Researcher: What surface does this minibinder cover on its target, a DUF4258 domain-containing protein from Gammaproteobacteria?

The target is: MKVRKTKKWLAENDHLIHATMQKVASHVQREEGEWVLNTITLEGQDIPFKYKRRRRYKSLNGARVDIVYYPDKEVIARMTFEYMKVVKIALS

The starting binder is: EPFSELTENDYLRIFDYARINPEAFKKLVSTLKKEELKQVYKYIKERESPKIEEYLKIIEKAIAQ

Predicted structure:
């Protein structure tokens, strides 16, 4: 069986970063509208990883996760900060 | 001129960073105006967090400069 990949598909997905068995150093959950904003850090990295859920889940603090993400930017108080936008996250 | 006023989202995100990314929090605090620092101080003082005094001290230093 052959999987056909277009040049456009490869370009659209080549910026995704996959990491396994990453230990979560901290986890904050905060309601934001109808969503719960999740912000985590991983051991060895200072940059925050962010994703949204429809409700609160058990904290991932201290857990190991497999994570798919890409770099993005946000503006806070007129300043631009880098963060990692999480596309997929699950316990390892 | 109201351009110095922070939004509610700014306060929430600054407090998020205080808890999760101390270096980003210090950078934000170092660039805010004194009026804005006083507003952030009041906002954070009203929060429930284990390290609240640590965050307030950082803001107090920035106001004193």
């Amino acid at each position: 069986m052959k999987v056909r990949k277009t040049k456009k598909w490869l370009a659209e997905n080549d910026h995704l970063i996959h990491a396994t068995m990453q230990k979560v150093a901290s986890h904050v959950q905060r309601e934001e509208g109808e969503w719960v904003l999740n912000t985590i850090t991983l051991e060895g990295q200072d940059i925050p990883f962010k994703y949204k859920r429809r409700r609160r889940y058990k904290s991932l603090n201290g857990a190991r996760v497999d994570i798919v993400y890409y770099p993005d930017k946000e503006v806070i108080a007129r300043m631009t900060f880098e963060y990692m936008k999480v596309v997929k996250i699950a316990l390892s | 001129e109201p351009f110095s006023e922070l939004t509610e989202n700014d306060y929430l995100r600054i407090f998020d960073y205080a808890r999760i990314n101390p270096e980003a929090f210090k950078k934000l605090v170092s660039t805010l105006k004194k009026e804005e620092l006083k507003q952030v101080y009041k906002y954070i003082k009203e929060r429930e967090s284990p390290k609240i005094e640590e965050y307030l001290k950082i803001i107090e230093k920035a106001i004193a400069q």

Modeller: It lies across several strands and their adjoining loops. All structures and binding outcomes here are computed predictions, with nothing measured experimentally. Each design makes swaps in the template, meaning the best binder so far.

Researcher: Is predicted binding gained or reduced with Asp10→Leu?

Modeller: Reduced. Asp10, in the binder's first helix, hydrogen-bonds to the backbone of target Ala77. Leucine's side chain cannot do that, which may be why this design has no reliable placement.

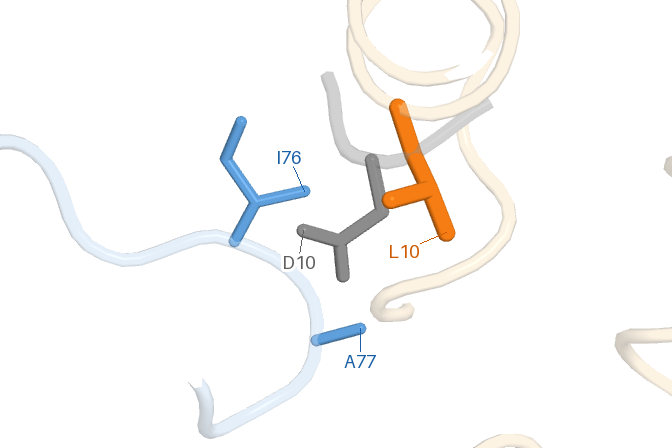
Asp10→Leu near target Ile76 and Ala77, with the old side chain gray, the new one orange and target residues blue. The close-ups each come from a single predicted structure, whose polar contacts are dashed; only those that persist from model to model count as bonds in the text.

Researcher: Does Arg13→Pro give better predicted affinity than the template has?

Modeller: No, poorer. Binder Arg13 forms salt bridges with target Glu32 and Glu74 and rests against Ile76. Proline removes the charge and probably distorts the first helix, and the docking becomes uncertain.

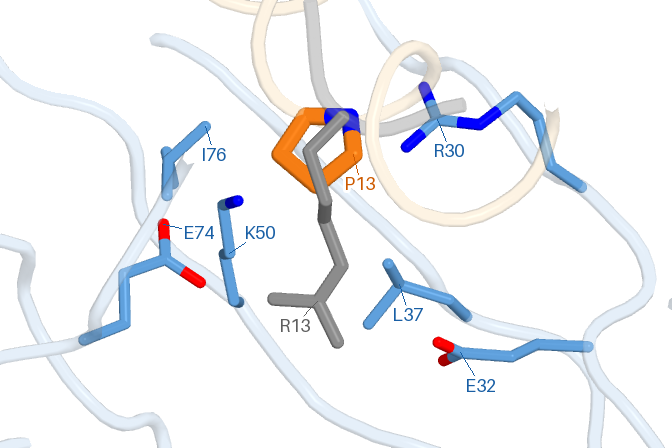
Arg13→Pro near target Glu32, Glu74 and Ile76.

Researcher: Is the Arg13→Lys design expected to bind worse?

Modeller: No, far better, and it becomes the template. Lysine keeps the contacts with target Glu74 and Ile76. It gives up the Glu32 bridge but avoids arginine's close approach to the target's positive Arg30 and Lys50. Binder Arg19 also stops crowding Arg30, so reduced repulsion plausibly helps here.

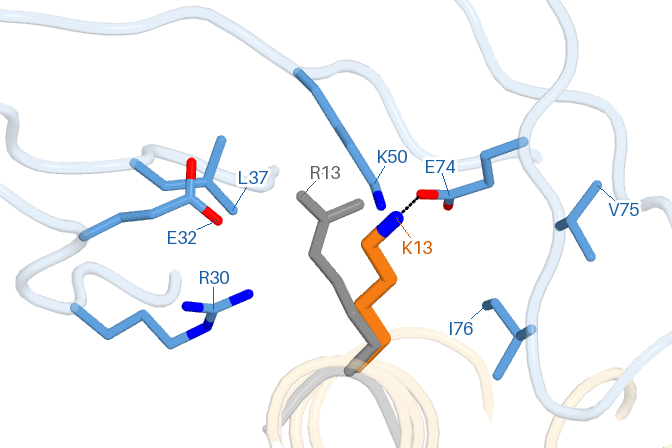
Arg13→Lys among target Arg30, Lys50, Glu74 and Ile76.

Researcher: Is binding gained or reduced with Asp10→Leu, Lys13→Arg and Ile20→Tyr?

Modeller: Greatly reduced in the prediction, with no dependable pose. The first two swaps bring in residues that fare worse individually. Binder Ile20 nestles against target residues 26–28 and 39–41, where tyrosine may be too bulky.

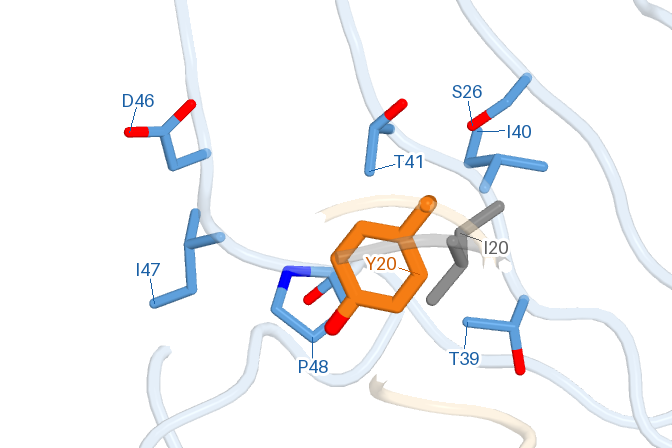
Ile20→Tyr laid onto the template's pose, near target Ser26, Thr39 and Thr41.

Researcher: Do Asp16→Glu, Ile20→Gln and Leu32→Arg improve modelled affinity?

Modeller: No, it is far poorer, and the binder's position is unresolved. Glutamate lengthens the side chain paired with target Arg30, glutamine makes a hydrophobic contact polar, and arginine adds charge to a binder loop grazing target Ala77. Any of these could contribute.

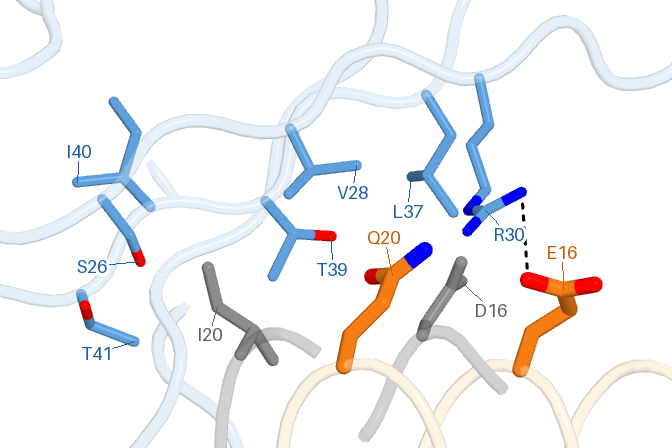
Ile20→Gln and Asp16→Glu near target Val28, Arg30 and Thr39.

Researcher: Is Asn21→Pro predicted to bind worse?

Modeller: Yes, far worse. Asn21, in the loop after the binder's first helix, hydrogen-bonds to the backbone of target Asp46. Proline cannot donate that bond and restricts the loop, which may explain why no convincing complex emerges on this template.

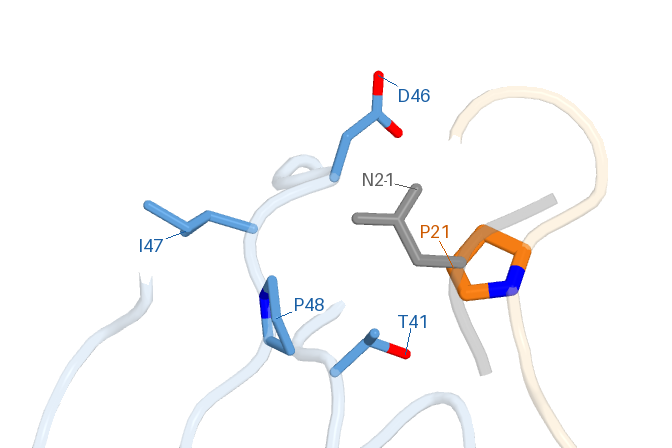
Asn21→Pro laid onto the template's pose, near target Thr41 and Asp46.

Researcher: Is computed binding gained or reduced with Tyr17→Phe, Asn21→Arg and Leu28→Phe?

Modeller: Sharply reduced, without a trustworthy pose. Binder Tyr17 loses the hydroxyl that bonds to target Glu74, the asparagine bonded to target Asp46 goes, and a larger ring must fit beside target Ile76 and Phe81. Their effects cannot be separated.

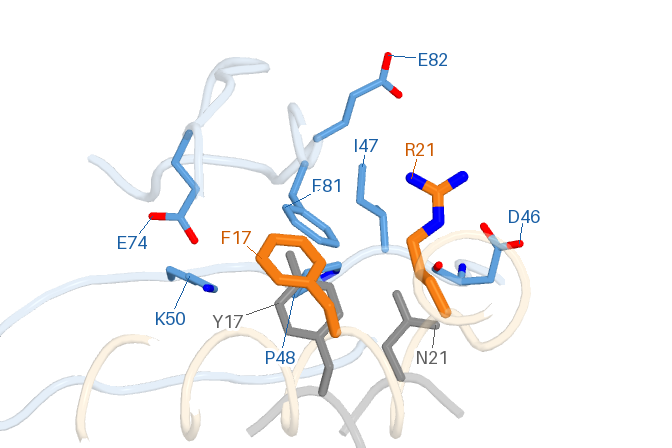
Tyr17→Phe and Asn21→Arg near target Asp46, Glu74 and Phe81.

Researcher: Do Leu12→Ile, Lys13→Arg and Asn21→Trp give better affinity?

Modeller: No, predicted affinity is poorer. Isoleucine still touches target Arg30, but arginine again approaches the target's positive charges. Tryptophan trades a hydrogen bond for packing along target Asp46, Ile47 and Pro48. Binder Ile20 also loses target Ser26 and Ile40, so the new packing may come at a neighbor's expense.

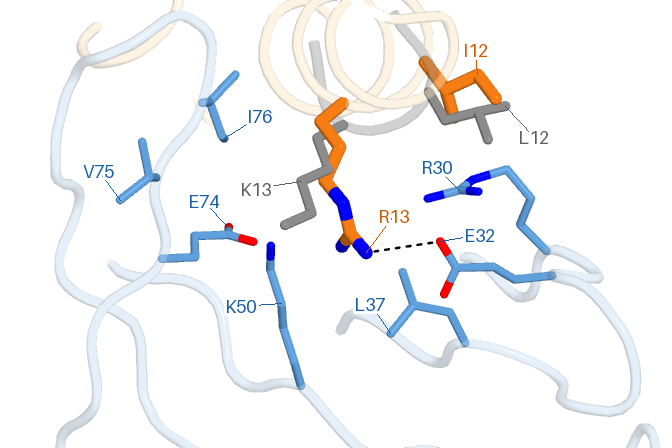
Lys13→Arg and Leu12→Ile near target Arg30, Lys50 and Glu74.

Researcher: Will the design with Asn9→Trp, Lys13→Asn and Thr31→Tyr bind worse?

Modeller: Yes, far worse by prediction, and its placement is doubtful. Neutral asparagine cannot keep the salt bridge to target Glu74. Large rings also replace small side chains near target Glu32 and Met79, so crowding is another possible cause.

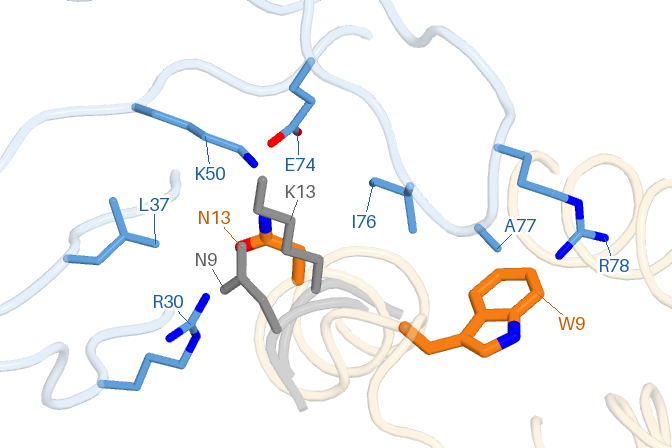
Lys13→Asn and Asn9→Trp laid onto the template's pose, near target Glu74 and Ile76.

Researcher: Is expected binding gained or reduced with Asp16→Trp, Tyr17→Arg and Leu28→Gly?

Modeller: Heavily reduced, with no clear docking. The binder gives up its acid facing target Arg30, along with both the ring and the leucine covering target Ile76 and Phe81. Charge pairing and hydrophobic burial probably both suffer.

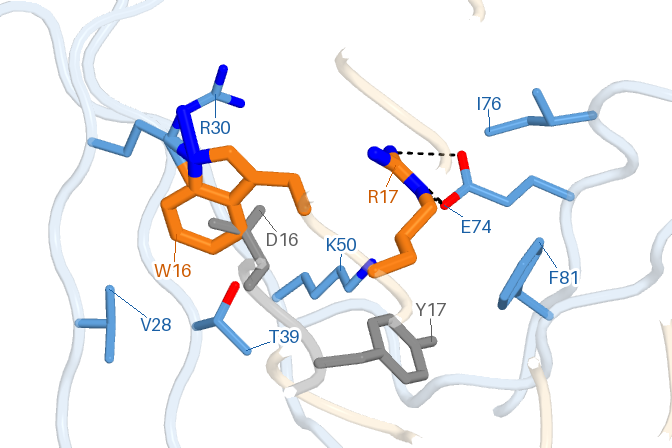
Tyr17→Arg and Asp16→Trp near target Arg30, Ile76 and Phe81.

Researcher: Do Asn9→His, Ala24→Gly and Glu36→Ser raise predicted affinity?

Modeller: No, it falls a long way. Histidine finds no lasting partner, glycine in the second helix only brushes target Phe81 where alanine packs, and serine in the third loses the salt bridge to target Arg78. Binder Tyr17 also leaves target Pro48. These losses may add up.

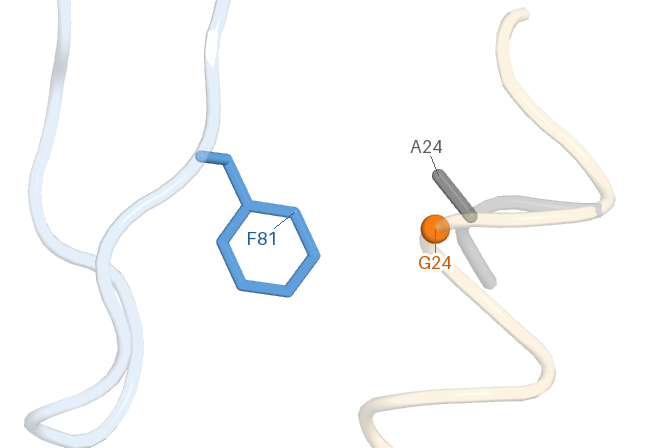
Ala24→Gly beside target Phe81.

Researcher: Is Lys27→Leu expected to bind worse?

Modeller: Yes, worse. Neither side chain at this position in the binder's second helix touches the target consistently, so the contacts do not explain the result.

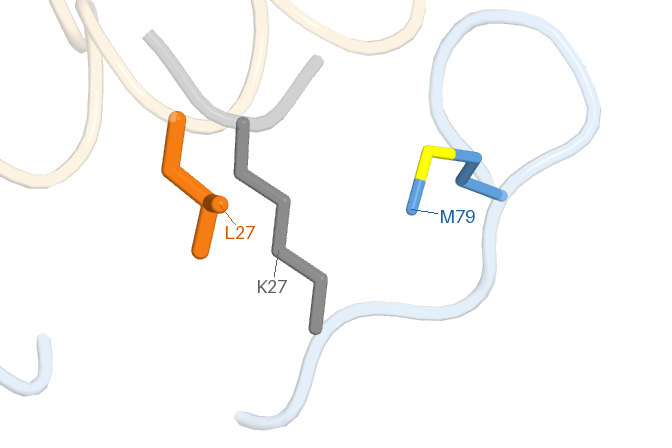
Lys27→Leu near target Met79.

Researcher: Is modelled binding gained or reduced with Ile20→Glu, Asn21→Phe and Lys27→Phe?

Modeller: Greatly reduced, leaving the pose uncertain. Burying glutamate against the target's strands is probably costly, and phenylalanine cannot replace the hydrogen bond to target Asp46. Binder Lys27 has no regular contact to lose, though its swap may still matter.

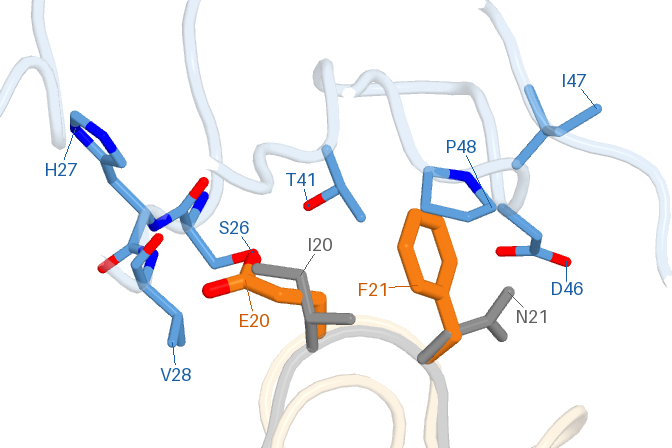
Ile20→Glu and Asn21→Phe laid onto the template's pose, near target Val28, Thr41 and Asp46.

Researcher: Do Glu5→Gly, Asn21→Pro and Ala24→Leu give better affinity than the template has?

Modeller: Yes, better predicted affinity, and all three join Lys13 in the template. Leucine reaches target Asp46, Ile47 and Pro48, whereas alanine touches Phe81. Proline exchanges the Asp46 bond for packing against target Thr41, and glycine skims target Arg78 where glutamate has no stable contact. Binder Lys13 gains a bond to the backbone of target Val75, though binder Ile20 loses some packing. Since proline alone fares badly, its companions apparently compensate, perhaps through leucine holding the Asp46 loop.

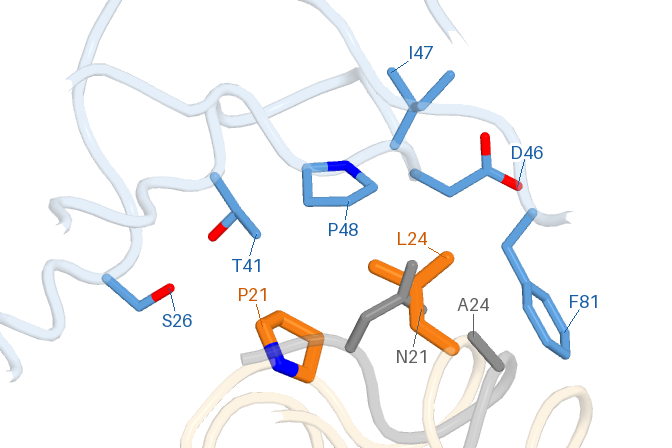
Ala24→Leu and Asn21→Pro near target Thr41, Asp46, Ile47 and Pro48.

Researcher: Is the design with Lys13→Gln, Leu24→Phe and Leu32→Ser predicted to bind worse?

Modeller: Yes, far worse, with no settled placement. Glutamine lacks the charge for target Glu74, phenylalanine may fit the target's Asp46 loop poorly, and serine replaces a leucine in glancing contact with target Ala77. No single cause is isolated.

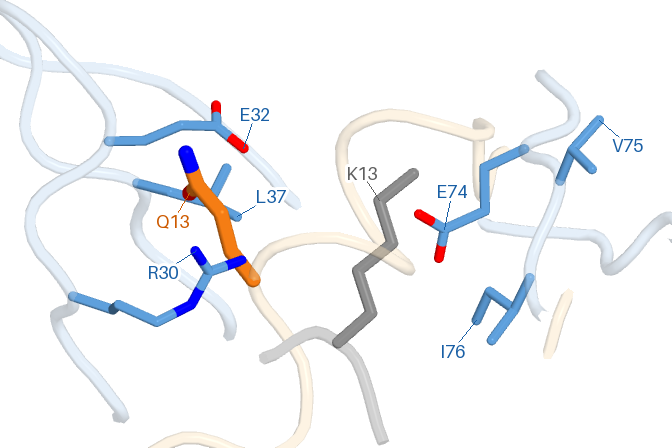
Lys13→Gln laid onto the template's pose, near target Glu74, Val75 and Ile76.

Researcher: Is computed binding gained or reduced with Asp10→Glu, Leu12→Thr and Leu28→Phe?

Modeller: Much reduced, and the modelled complex is unreliable. The longer acid may miss the backbone of target Ala77, threonine offers target Arg30 less nonpolar surface, and phenylalanine may crowd target Ile76 and Phe81.

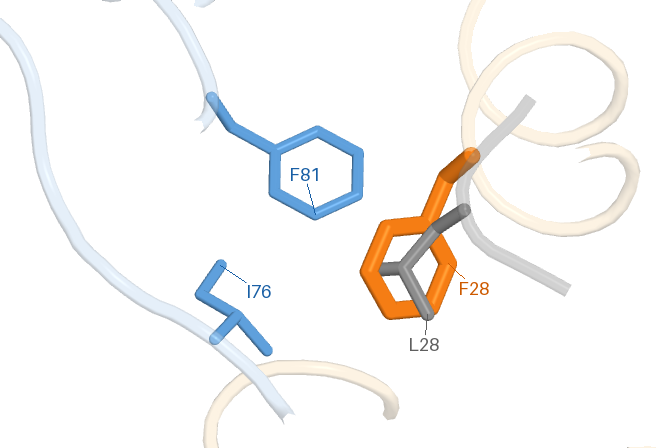
Leu28→Phe beside target Ile76 and Phe81.

Researcher: Do Tyr17→Trp, Pro21→Asn and Glu36→Asp improve predicted affinity?

Modeller: Yes, and this design becomes the template. Tryptophan keeps tyrosine's contacts with target Pro48 and Ile76, still hydrogen-bonds to Glu74, and extends to Phe81. Asparagine only grazes target Thr41, while aspartate retains the bridge to target Arg78. Binder Ile20 gains packing and a backbone hydrogen bond at target Ser26, although binder Leu28 leaves Ile76. The broader ring may help, but the three swaps share the result.

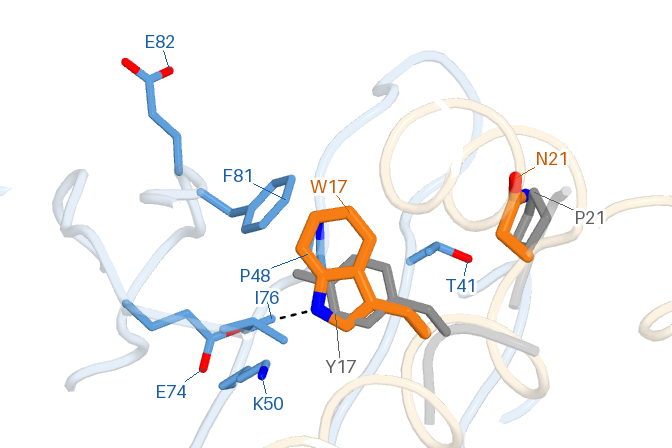
Tyr17→Trp and Pro21→Asn near target Thr41, Pro48, Glu74 and Phe81.

Researcher: Is the design with Ser4→Glu, Lys13→Arg and Ile20→Val expected to bind worse?

Modeller: No, about equally, so the template stays. Binder position 4 has no persistent contact either way, and valine keeps isoleucine's partners except target His27. Arginine regains the target Glu32 bridge and the nearby like charges while losing the Val75 bond. Its cost may be smaller here, or offset by the other swaps.

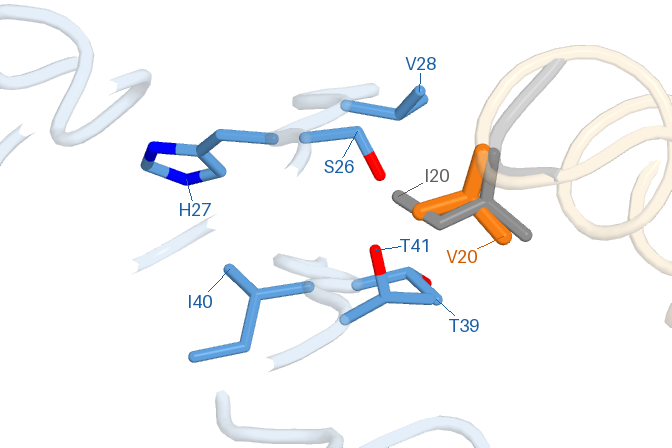
Ile20→Val near target Ser26, His27, Val28 and Thr41.

Researcher: Which design is best overall?

Modeller: The one carrying Glu5→Gly, Arg13→Lys, Tyr17→Trp, Ala24→Leu and Glu36→Asp, which is predicted to bind far better than the start, with a confidently modelled interface.

Its sequence is: EPFSGLTENDYLKIFDWARINPELFKKLVSTLKKEDLKQVYKYIKERESPKIEEYLKIIEKAIAQ

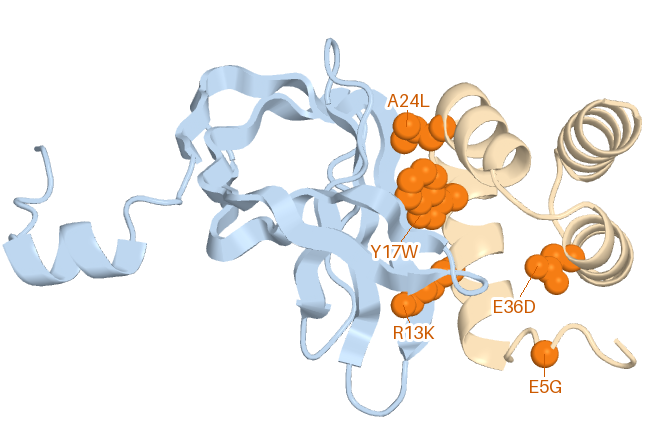
The final complex, target pale blue and binder pale orange, with side chains that differ from the start as orange spheres.

Researcher: What does this target want from a binder?

Modeller: Along the binder's first helix, the predictions favor lysine at 13 for target Glu74, an aromatic hydrogen-bond donor at 17 for Glu74 and the hydrophobic patch of Pro48, Ile76 and Phe81, and a branched hydrophobic residue at 20 against the strands. The best design adds leucines at 24 and 28, covering the target's Asp46 loop and Phe81, and aspartates at 10, 16 and 36, meeting the target's Ala77 backbone, Arg30 and Arg78 respectively.

As single swaps, the predictions disfavor leucine at binder positions 10 and 27 and proline at 13 and 21, although Pro21 is tolerated with suitable companions. Less directly, combined swaps argue against a neutral residue at 13, polar or aromatic residues at 20, and phenylalanine or glycine at 24 and 28.